The ribonuclease P protein component from Methylocystaceae presents a mixed surface: an arginine-rich helix, interrupted by a glutamate, runs beside a patch of hydrophobic side chains. A binder has to bury the nonpolar part while accommodating the charges next to it. The structures and binding effects described here are all computed, and none has been tested by experiment.

Target sequence: MSENIPTETRKTKPRRLRKRREFLRAAKSGLSRGARAFKLQAAAREGEDSEAPRFGFTVTKKVAGAVGRNRIRRRLREALRLCGASGLPGYDYVFVARPEALTAPFLELTAQIADGLTKLRPGDKTRRHHRNSKDRPQAS

Starting design, an 89-residue minibinder: QEEDIWEELIEVFKKAIKAKGDGPDSDYADPLEDLFEDFKNGKIRDKKTLKLAIRLFKRIIKRPSDEGDKEFKELLKKIIKLLKKALKQ

A model of the two together, with the target as the first chain:
């Protein structure tokens, strides 16, 4: 059986989250870290079935207009590719953008992403005290 | 003499952007142009941002790029040398 599937990911793009459930799991995990340009959330996938980390980007209309939102997504995606750190296998990550993602110098975006990926350690979950992990945006 | 570092850096950076090309497999087109504008506008001159830039370019060089990127990587090595000189200022 051949596995030559030309429809797999483009080499310029990390694998991305597509399902609402996956975004919700990252938001509810209690594993998150704030930065100037974004909030980073992470969650282990069910079944530990994946090797490569996956990444999602949430950029709401409150952060920018349509052109600005596309620019933020591109800047964060490229900064992720260049930051020098990676996510852990079997984990999903979500970047929830802040307006500063549009204006920050690009090198600062890379540094914030690397710091977040490095310091957001799923192995340290035992340090999480479930004070109120349901505290998340309840936009309806 | 020290001002020449910045002029040379801009010239080498221009060559690196051209050497990377605008082809369909260009992985770094937008980030390199964003960085170039930041350099031209003086946003990458303090020690902290110079060190970040050096680390970023080292990571690009280390990425496996089998055939087409040798000239590009040589130009990035030159940029790193110039950034290190600027860092010593």
């Amino acid at each position: 059986m051949s596995e030559n599937i030309p429809t797999e990911t483009r080499k310029t793009k990390p694998r991305r989250l597509r399902k609402r459930r996956e975004f919700l799991r990252a938001a509810k995990s209690g594993l998150s870290r704030g930065a100037r340009a974004f909030k980073l959330q992470a969650a282990a996938r069910e079944g530990e079935d994946s090797e490569a980390p996956r990444f999602g980007f949430t950029v709401t209309k409150k952060v920018a207009g349509a052109v600005g939102r596309n620019r933020i997504r591109r800047r964060l995606r490229e900064a992720l590719r260049l930051c020098g750190a990676s996510g852990l296998p079997g984990y999903d990550y979500v970047f929830v953008a802040r307006p500063e993602a549009l204006t920050a110098p690009f090198l600062e975006l890379t540094a914030q992403i690397a710091d977040g990926l490095t310091k957001l350690r799923p192995g340290d979950k035992t340090r999480r005290h479930h004070r109120n992990s349901k505290d998340r945006p309840q936009a309806s | 003499q020290e001002e020449d570092i910045w002029e040379e850096l801009i010239e080498v950076f221009k060559k690196a952007i051209k050497a990377k090309g605008d082809g369909p497999d260009s992985d770094y087109a937008d980030p390199l142009e964003d960085l170039f504008e930041d350099f031209k506008n003086g946003k990458i001159r303090d020690k902290k941002t110079l060190k970040l830039a050096i680390r970023l370019f080292k990571r690009i060089i280390k990425r496996p790029s089998d055939e087409g990127d040798k000239e590009f990587k040589e130009l990035l090595k030159k940029i790193i040398k110039l950034l290190k000189k600027a860092l010593k200022q």

Each step edits the parent, meaning the best binder so far.

Step 1 makes D27R in a binder loop. Asp27 has no assignable contacts, since the starting design cannot be placed reliably on the target. The edit renders the binder far more potent in the prediction and is carried forward. Arg27 finds no consistent partner, so the contacts leave the gain unexplained.

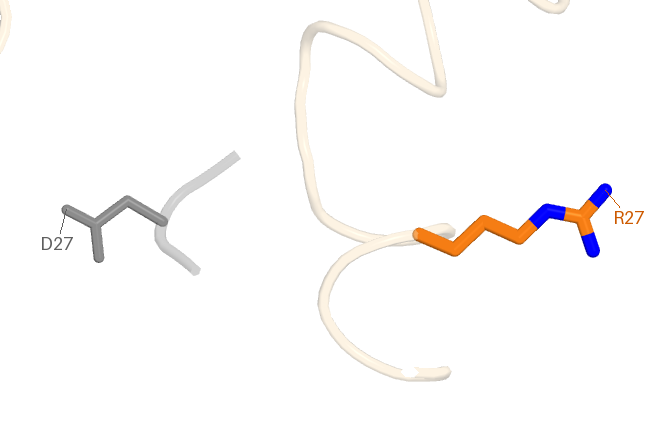
D27R, with the old binder overlaid on the new pose, the old side chain gray and the new one orange; target residues, blue in close-ups, are too distant to appear. Throughout, dashed lines are the polar contacts of just the one model drawn; the text goes by what most predictions agree on, which may be fewer bonds.

Step 2 pairs A29D with L56M. Loop residue Ala29 rests against target Arg74, while Leu56 in helix 3 meets target Leu82, Phe106, Leu107 and Thr110. Introduce both and you get a steep decline in predicted binding, so the parent stays. The binder no longer docks convincingly, and either edit could be responsible.

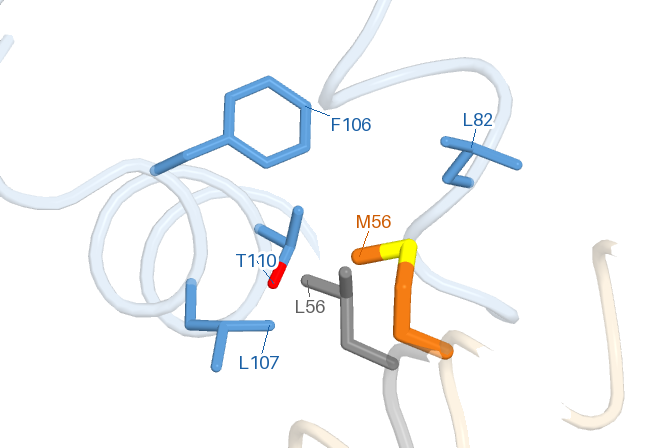
L56M with target Leu82, Phe106, Leu107 and Thr110.

Step 3 is L35Q, replacing a helix 2 leucine that lies against target Phe106 and Leu107. The predicted affinity trails the parent's. Gln35 hydrogen-bonds to the backbone of both, but the pose shifts and binder Asp34 loses its salt bridges to target Arg71 and Arg75. The polar bonds seem a poor exchange for leucine's hydrophobic fit.

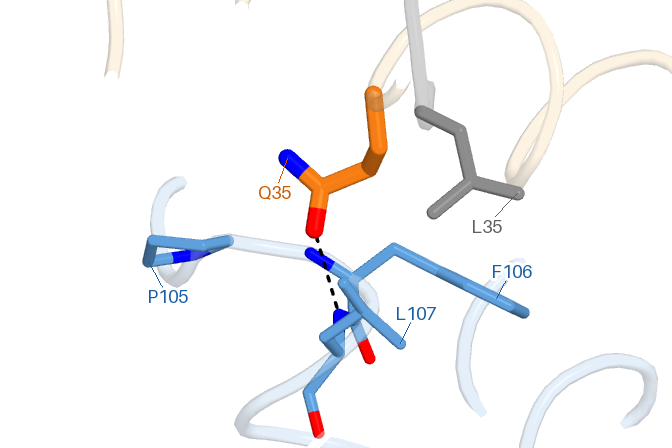
L35Q with target Pro105, Phe106 and Leu107.

Step 4, D30G, removes a loop aspartate with no lasting target contact. This renders the binder more potent in the model and gives a new parent. Gly30 just grazes target Glu78, and binder Arg27 gains a backbone hydrogen bond to target Arg81. Glycine may let the loop settle, or relieve repulsion from Glu78.

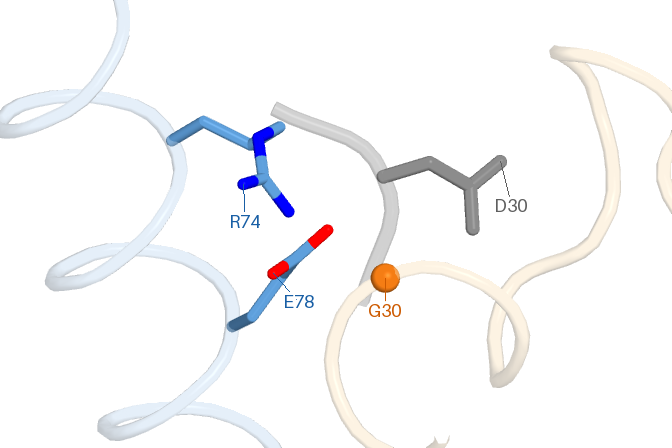
D30G with target Arg74 and Glu78.

Step 5 combines R27E and I44L, both in loops. Arg27 now lies against target Lys13 and Arg81 despite their like charge, and Ile44 touches target Leu107. Make these edits and predicted binding falls sharply. Glu27 only brushes target Glu78 and Arg81, while Leu44 contacts target Pro105 instead of Leu107. Both changes could contribute.

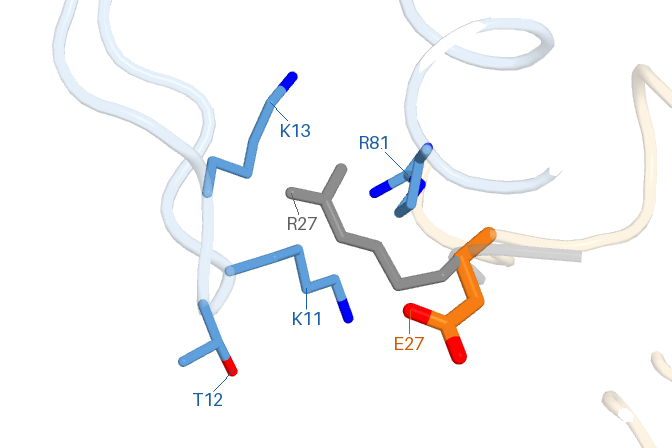
R27E with target Lys11, Thr12, Lys13 and Arg81.

Step 6 is D34M in helix 2. Asp34 forms salt bridges with target Arg71 and Arg75, touches Phe106 and sits near the like-charged Glu78. Methionine confers a computed affinity below the parent's. It lies along target Arg74, Arg75, Glu78 and Phe106, but that nonpolar contact probably cannot repay the lost charge pairing.

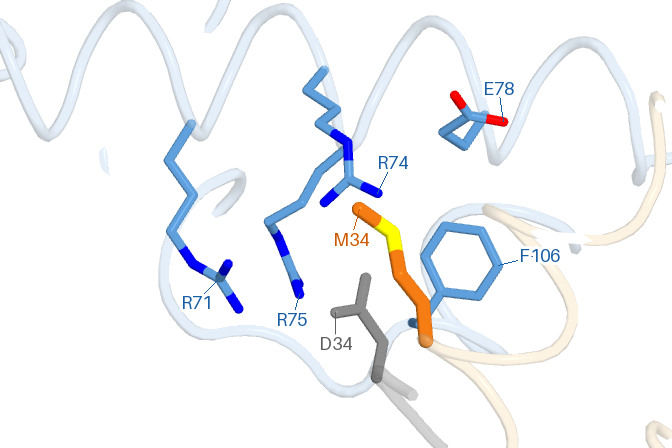
D34M with target Arg71, Arg74, Arg75, Glu78 and Phe106.

Step 7 is D38E, also in helix 2, where Asp38 touches target Pro105 and hydrogen-bonds to the Phe106 backbone. The edit leaves the binder about equally potent in the prediction and is not kept. Glu38 preserves both interactions, suggesting that either carboxylate can reach this backbone.

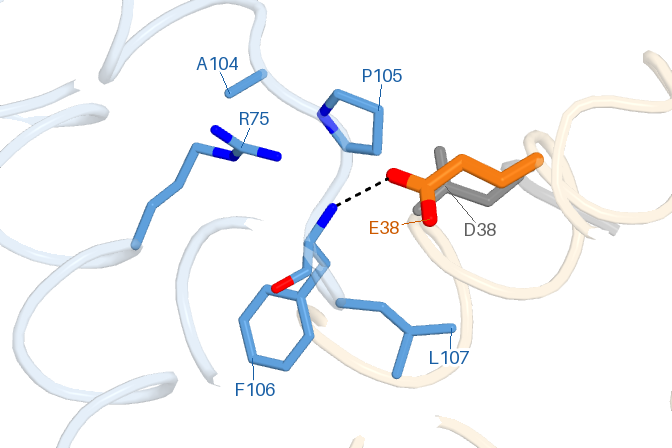
D38E with target Arg75, Ala104, Pro105, Phe106 and Leu107.

Step 8 tries D38E together with P31K. Asp38 holds the backbone bond just described, and Pro31 in helix 2 nestles against target Glu78, Leu82 and Phe106. Introduce the pair and you get a large decline in predicted binding. No dependable pose remains. Because D38E alone is neutral, P31K is the likely cause, putting a long, charged chain where a compact ring fitted.

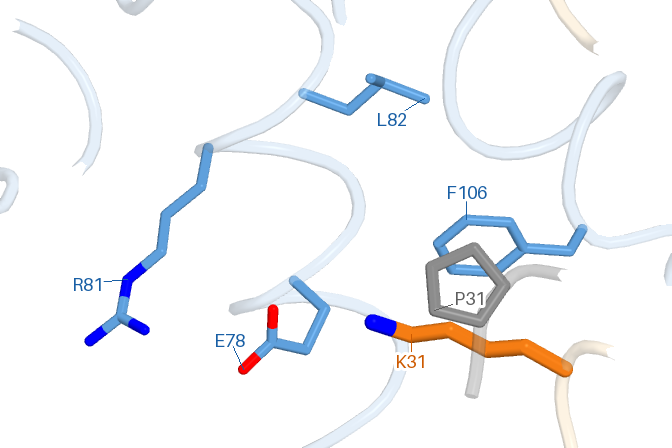
P31K with target Glu78, Arg81, Leu82 and Phe106.

Step 9, L35T, again replaces the leucine facing target Phe106 and Leu107. The resulting affinity is predicted to fall short of the parent's. Thr35 hardly reaches Phe106 and loses Leu107. As with glutamine, the inference is that this spot needs a substantial hydrophobic side chain.

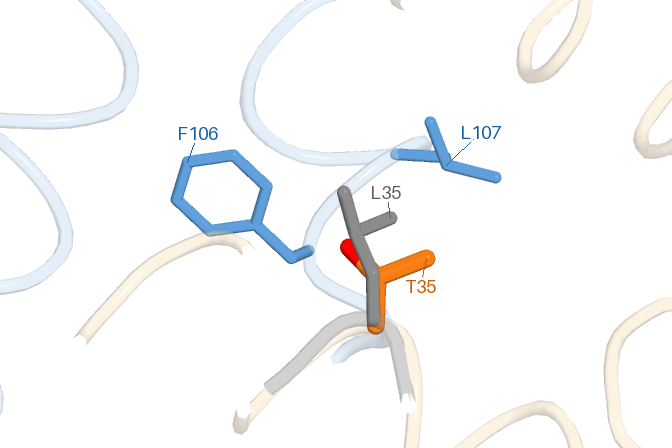
L35T with target Phe106 and Leu107.

Step 10 is R55K, at a helix 3 arginine with no regular target partner. It renders the binder neither more nor less potent in the model, and the parent stays. Lys55 is equally unengaged, consistent with a position outside the interface.

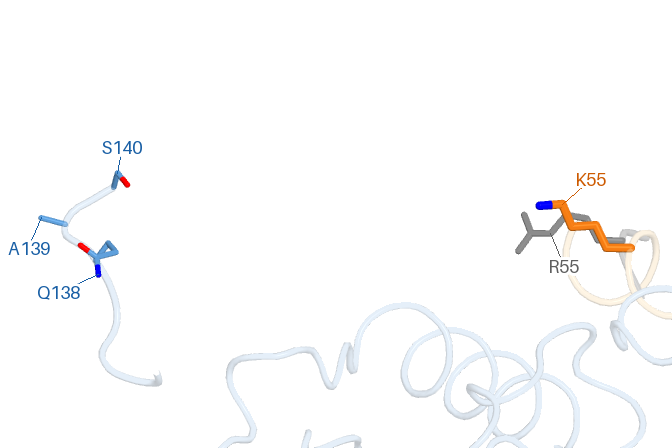
R55K with target Gln138, Ala139 and Ser140.

Step 11 joins R27E to R63L. Arg27 contacts target Lys13 and Arg81, and Arg63 in helix 3 is also near Arg81. With both edits you get a decline in predicted binding. Glu27 forms a salt bridge with Lys13, and Leu63 skims target Arg81 and Leu82. Removing like-charge neighbors is apparently not enough, though neither edit is isolated.

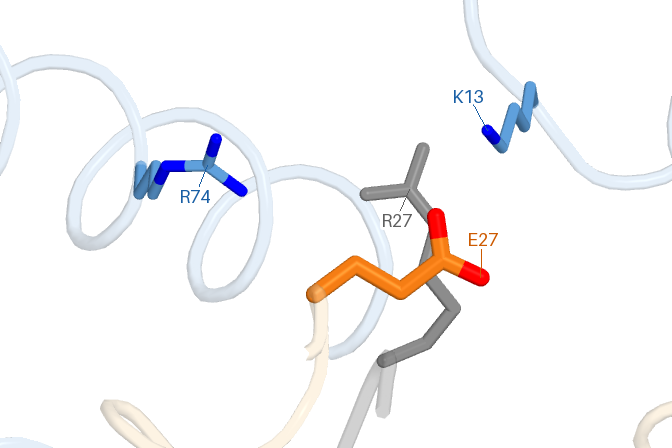
R27E, with the old binder overlaid on the new pose, beside target Lys13 and Arg74.

Step 12, R27K, keeps the charge of the arginine touching target Lys13 and Arg81. Lysine's modeled affinity trails the parent's. Lys27 retains only a faint contact with Arg81, without the backbone bond. Arginine's reach or flat guanidinium group may matter more than charge alone.

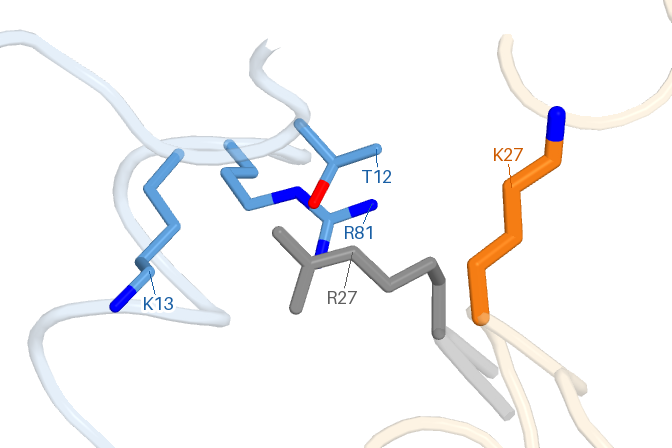
R27K with target Thr12, Lys13 and Arg81.

Step 13 makes A53M and L56I in helix 3. Ala53 lightly touches target Leu107, and Leu56 sits against Phe106 and Leu107. Together they render the binder far less potent in the prediction. Its placement becomes uncertain. Methionine might crowd the interface or isoleucine fit badly, and the two cannot be separated.

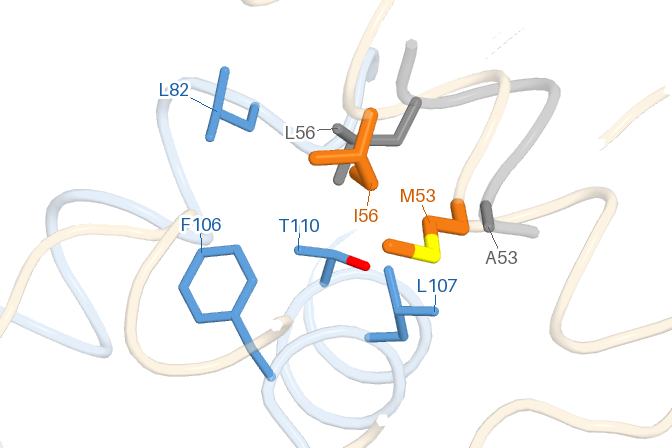
L56I and A53M with target Leu82, Phe106, Leu107 and Thr110.

Step 14 applies L56E alone to that leucine beside target Phe106 and Leu107. Introduce it and predicted binding drops steeply. The model finds no credible docking, probably because burying a carboxylate against hydrophobic side chains is costly.

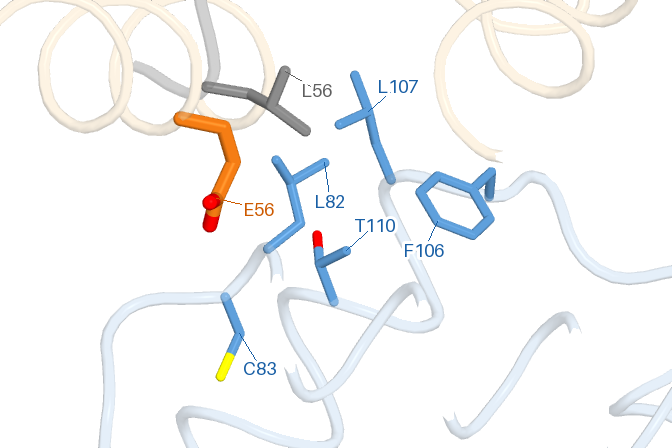
L56E with target Leu82, Cys83, Phe106, Leu107 and Thr110.

Step 15 is R59T in helix 3. Arg59 hydrogen-bonds to the backbone of target Leu82 and touches Cys83 and Gly84. Threonine confers a lower predicted affinity than the parent has. Thr59 makes no persistent contact and is presumably too short to reach the end of that target helix.

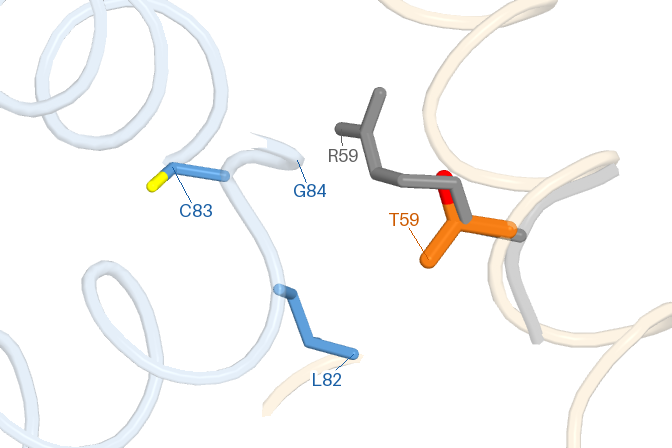
R59T with target Leu82, Cys83 and Gly84.

Step 16 combines D34E and K43Y. Asp34 pairs with target Arg71 and Arg75 and touches Phe106, while loop residue Lys43 scarcely meets target Pro105. The edits render the binder more potent in the model, and both enter the parent. Glu34 keeps the Arg75 salt bridge and Phe106 contact, Tyr43 covers target Pro105 and Leu107, and binder Asp38 gains a hydrogen bond to the Leu107 backbone. Added aromatic coverage with the acid retained is a plausible explanation, but the credit cannot be divided.

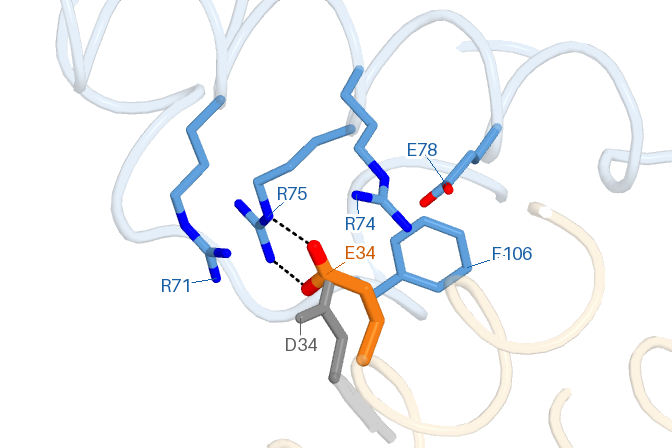
D34E with target Arg71, Arg74, Arg75, Glu78 and Phe106.

Step 17 makes L56V and K88L. Leu56 now touches target Leu107 and Thr110, and Lys88 in helix 4 has no stable target contact. Introduce both and you get an improvement in predicted binding, so both are carried forward. Val56 meets target Leu82 and Leu107, while Leu88 stays off the interface. The smaller valine may fit more neatly, although Leu88 could act through the binder's own fold.

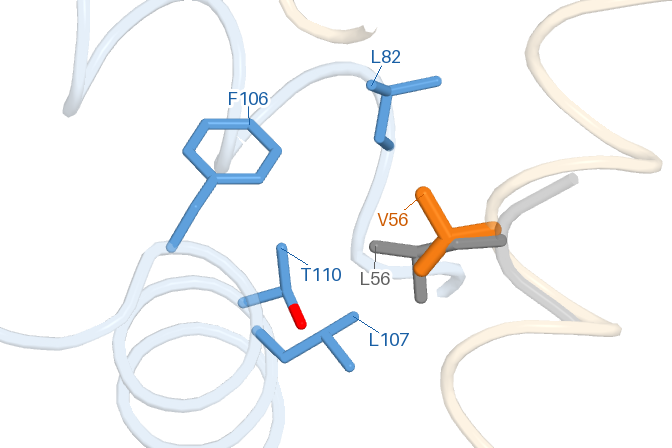
L56V with target Leu82, Phe106, Leu107 and Thr110.

Step 18 is D38L. Asp38 touches target Pro105 and Phe106 and hydrogen-bonds to the backbone of Phe106 and Leu107. The computed affinity with leucine trails the parent's. Leu38 contacts Pro105 and Leu107, but its side chain cannot accept hydrogen bonds, which probably explains why it falls short where glutamate is tolerated.

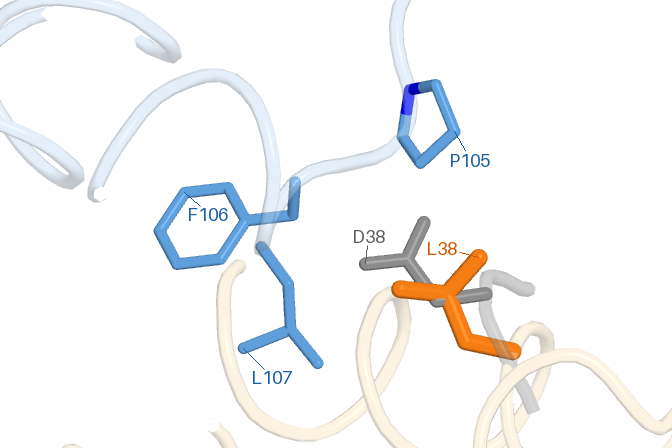
D38L with target Pro105, Phe106 and Leu107.

The best design overall comes from step 17 and carries D27R, D30G, D34E, K43Y, L56V and K88L. It has a confidently modeled interface and is predicted to bind far better than the start.

Final sequence: QEEDIWEELIEVFKKAIKAKGDGPDSRYAGPLEELFEDFKNGYIRDKKTLKLAIRVFKRIIKRPSDEGDKEFKELLKKIIKLLKKALLQ

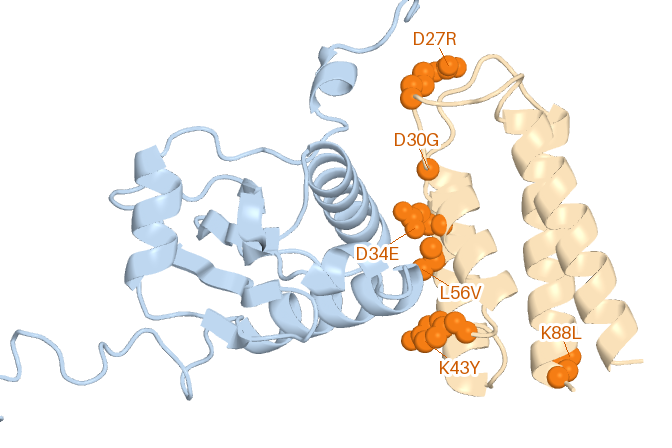
The final complex, with the target pale blue, the binder pale orange and side chains differing from the start as orange spheres.

The predictions favor a binder that covers target Leu82, Pro105, Phe106 and Leu107 with well-fitted, largely nonpolar side chains: compact Pro31, hydrophobic Leu35 and Val56, and support from Tyr43, Ile44, Leu52 and Ile60. Around these, they favor an acid at binder position 34 for target Arg71 and Arg75, a carboxylate at 38 for the Phe106 and Leu107 backbone, and Arg59 for the Leu82 backbone. Binder Arg63 pairs with target Glu78 in the final model. In the binder's loop, Arg27 and Gly30 are preferred, although neither is among the final contacts.

The predictions argue against polar residues at binder position 35, an acid at 56, lysine at 27 or 31, a short side chain at 59, and trading the acids at 34 or 38 for hydrophobic contact.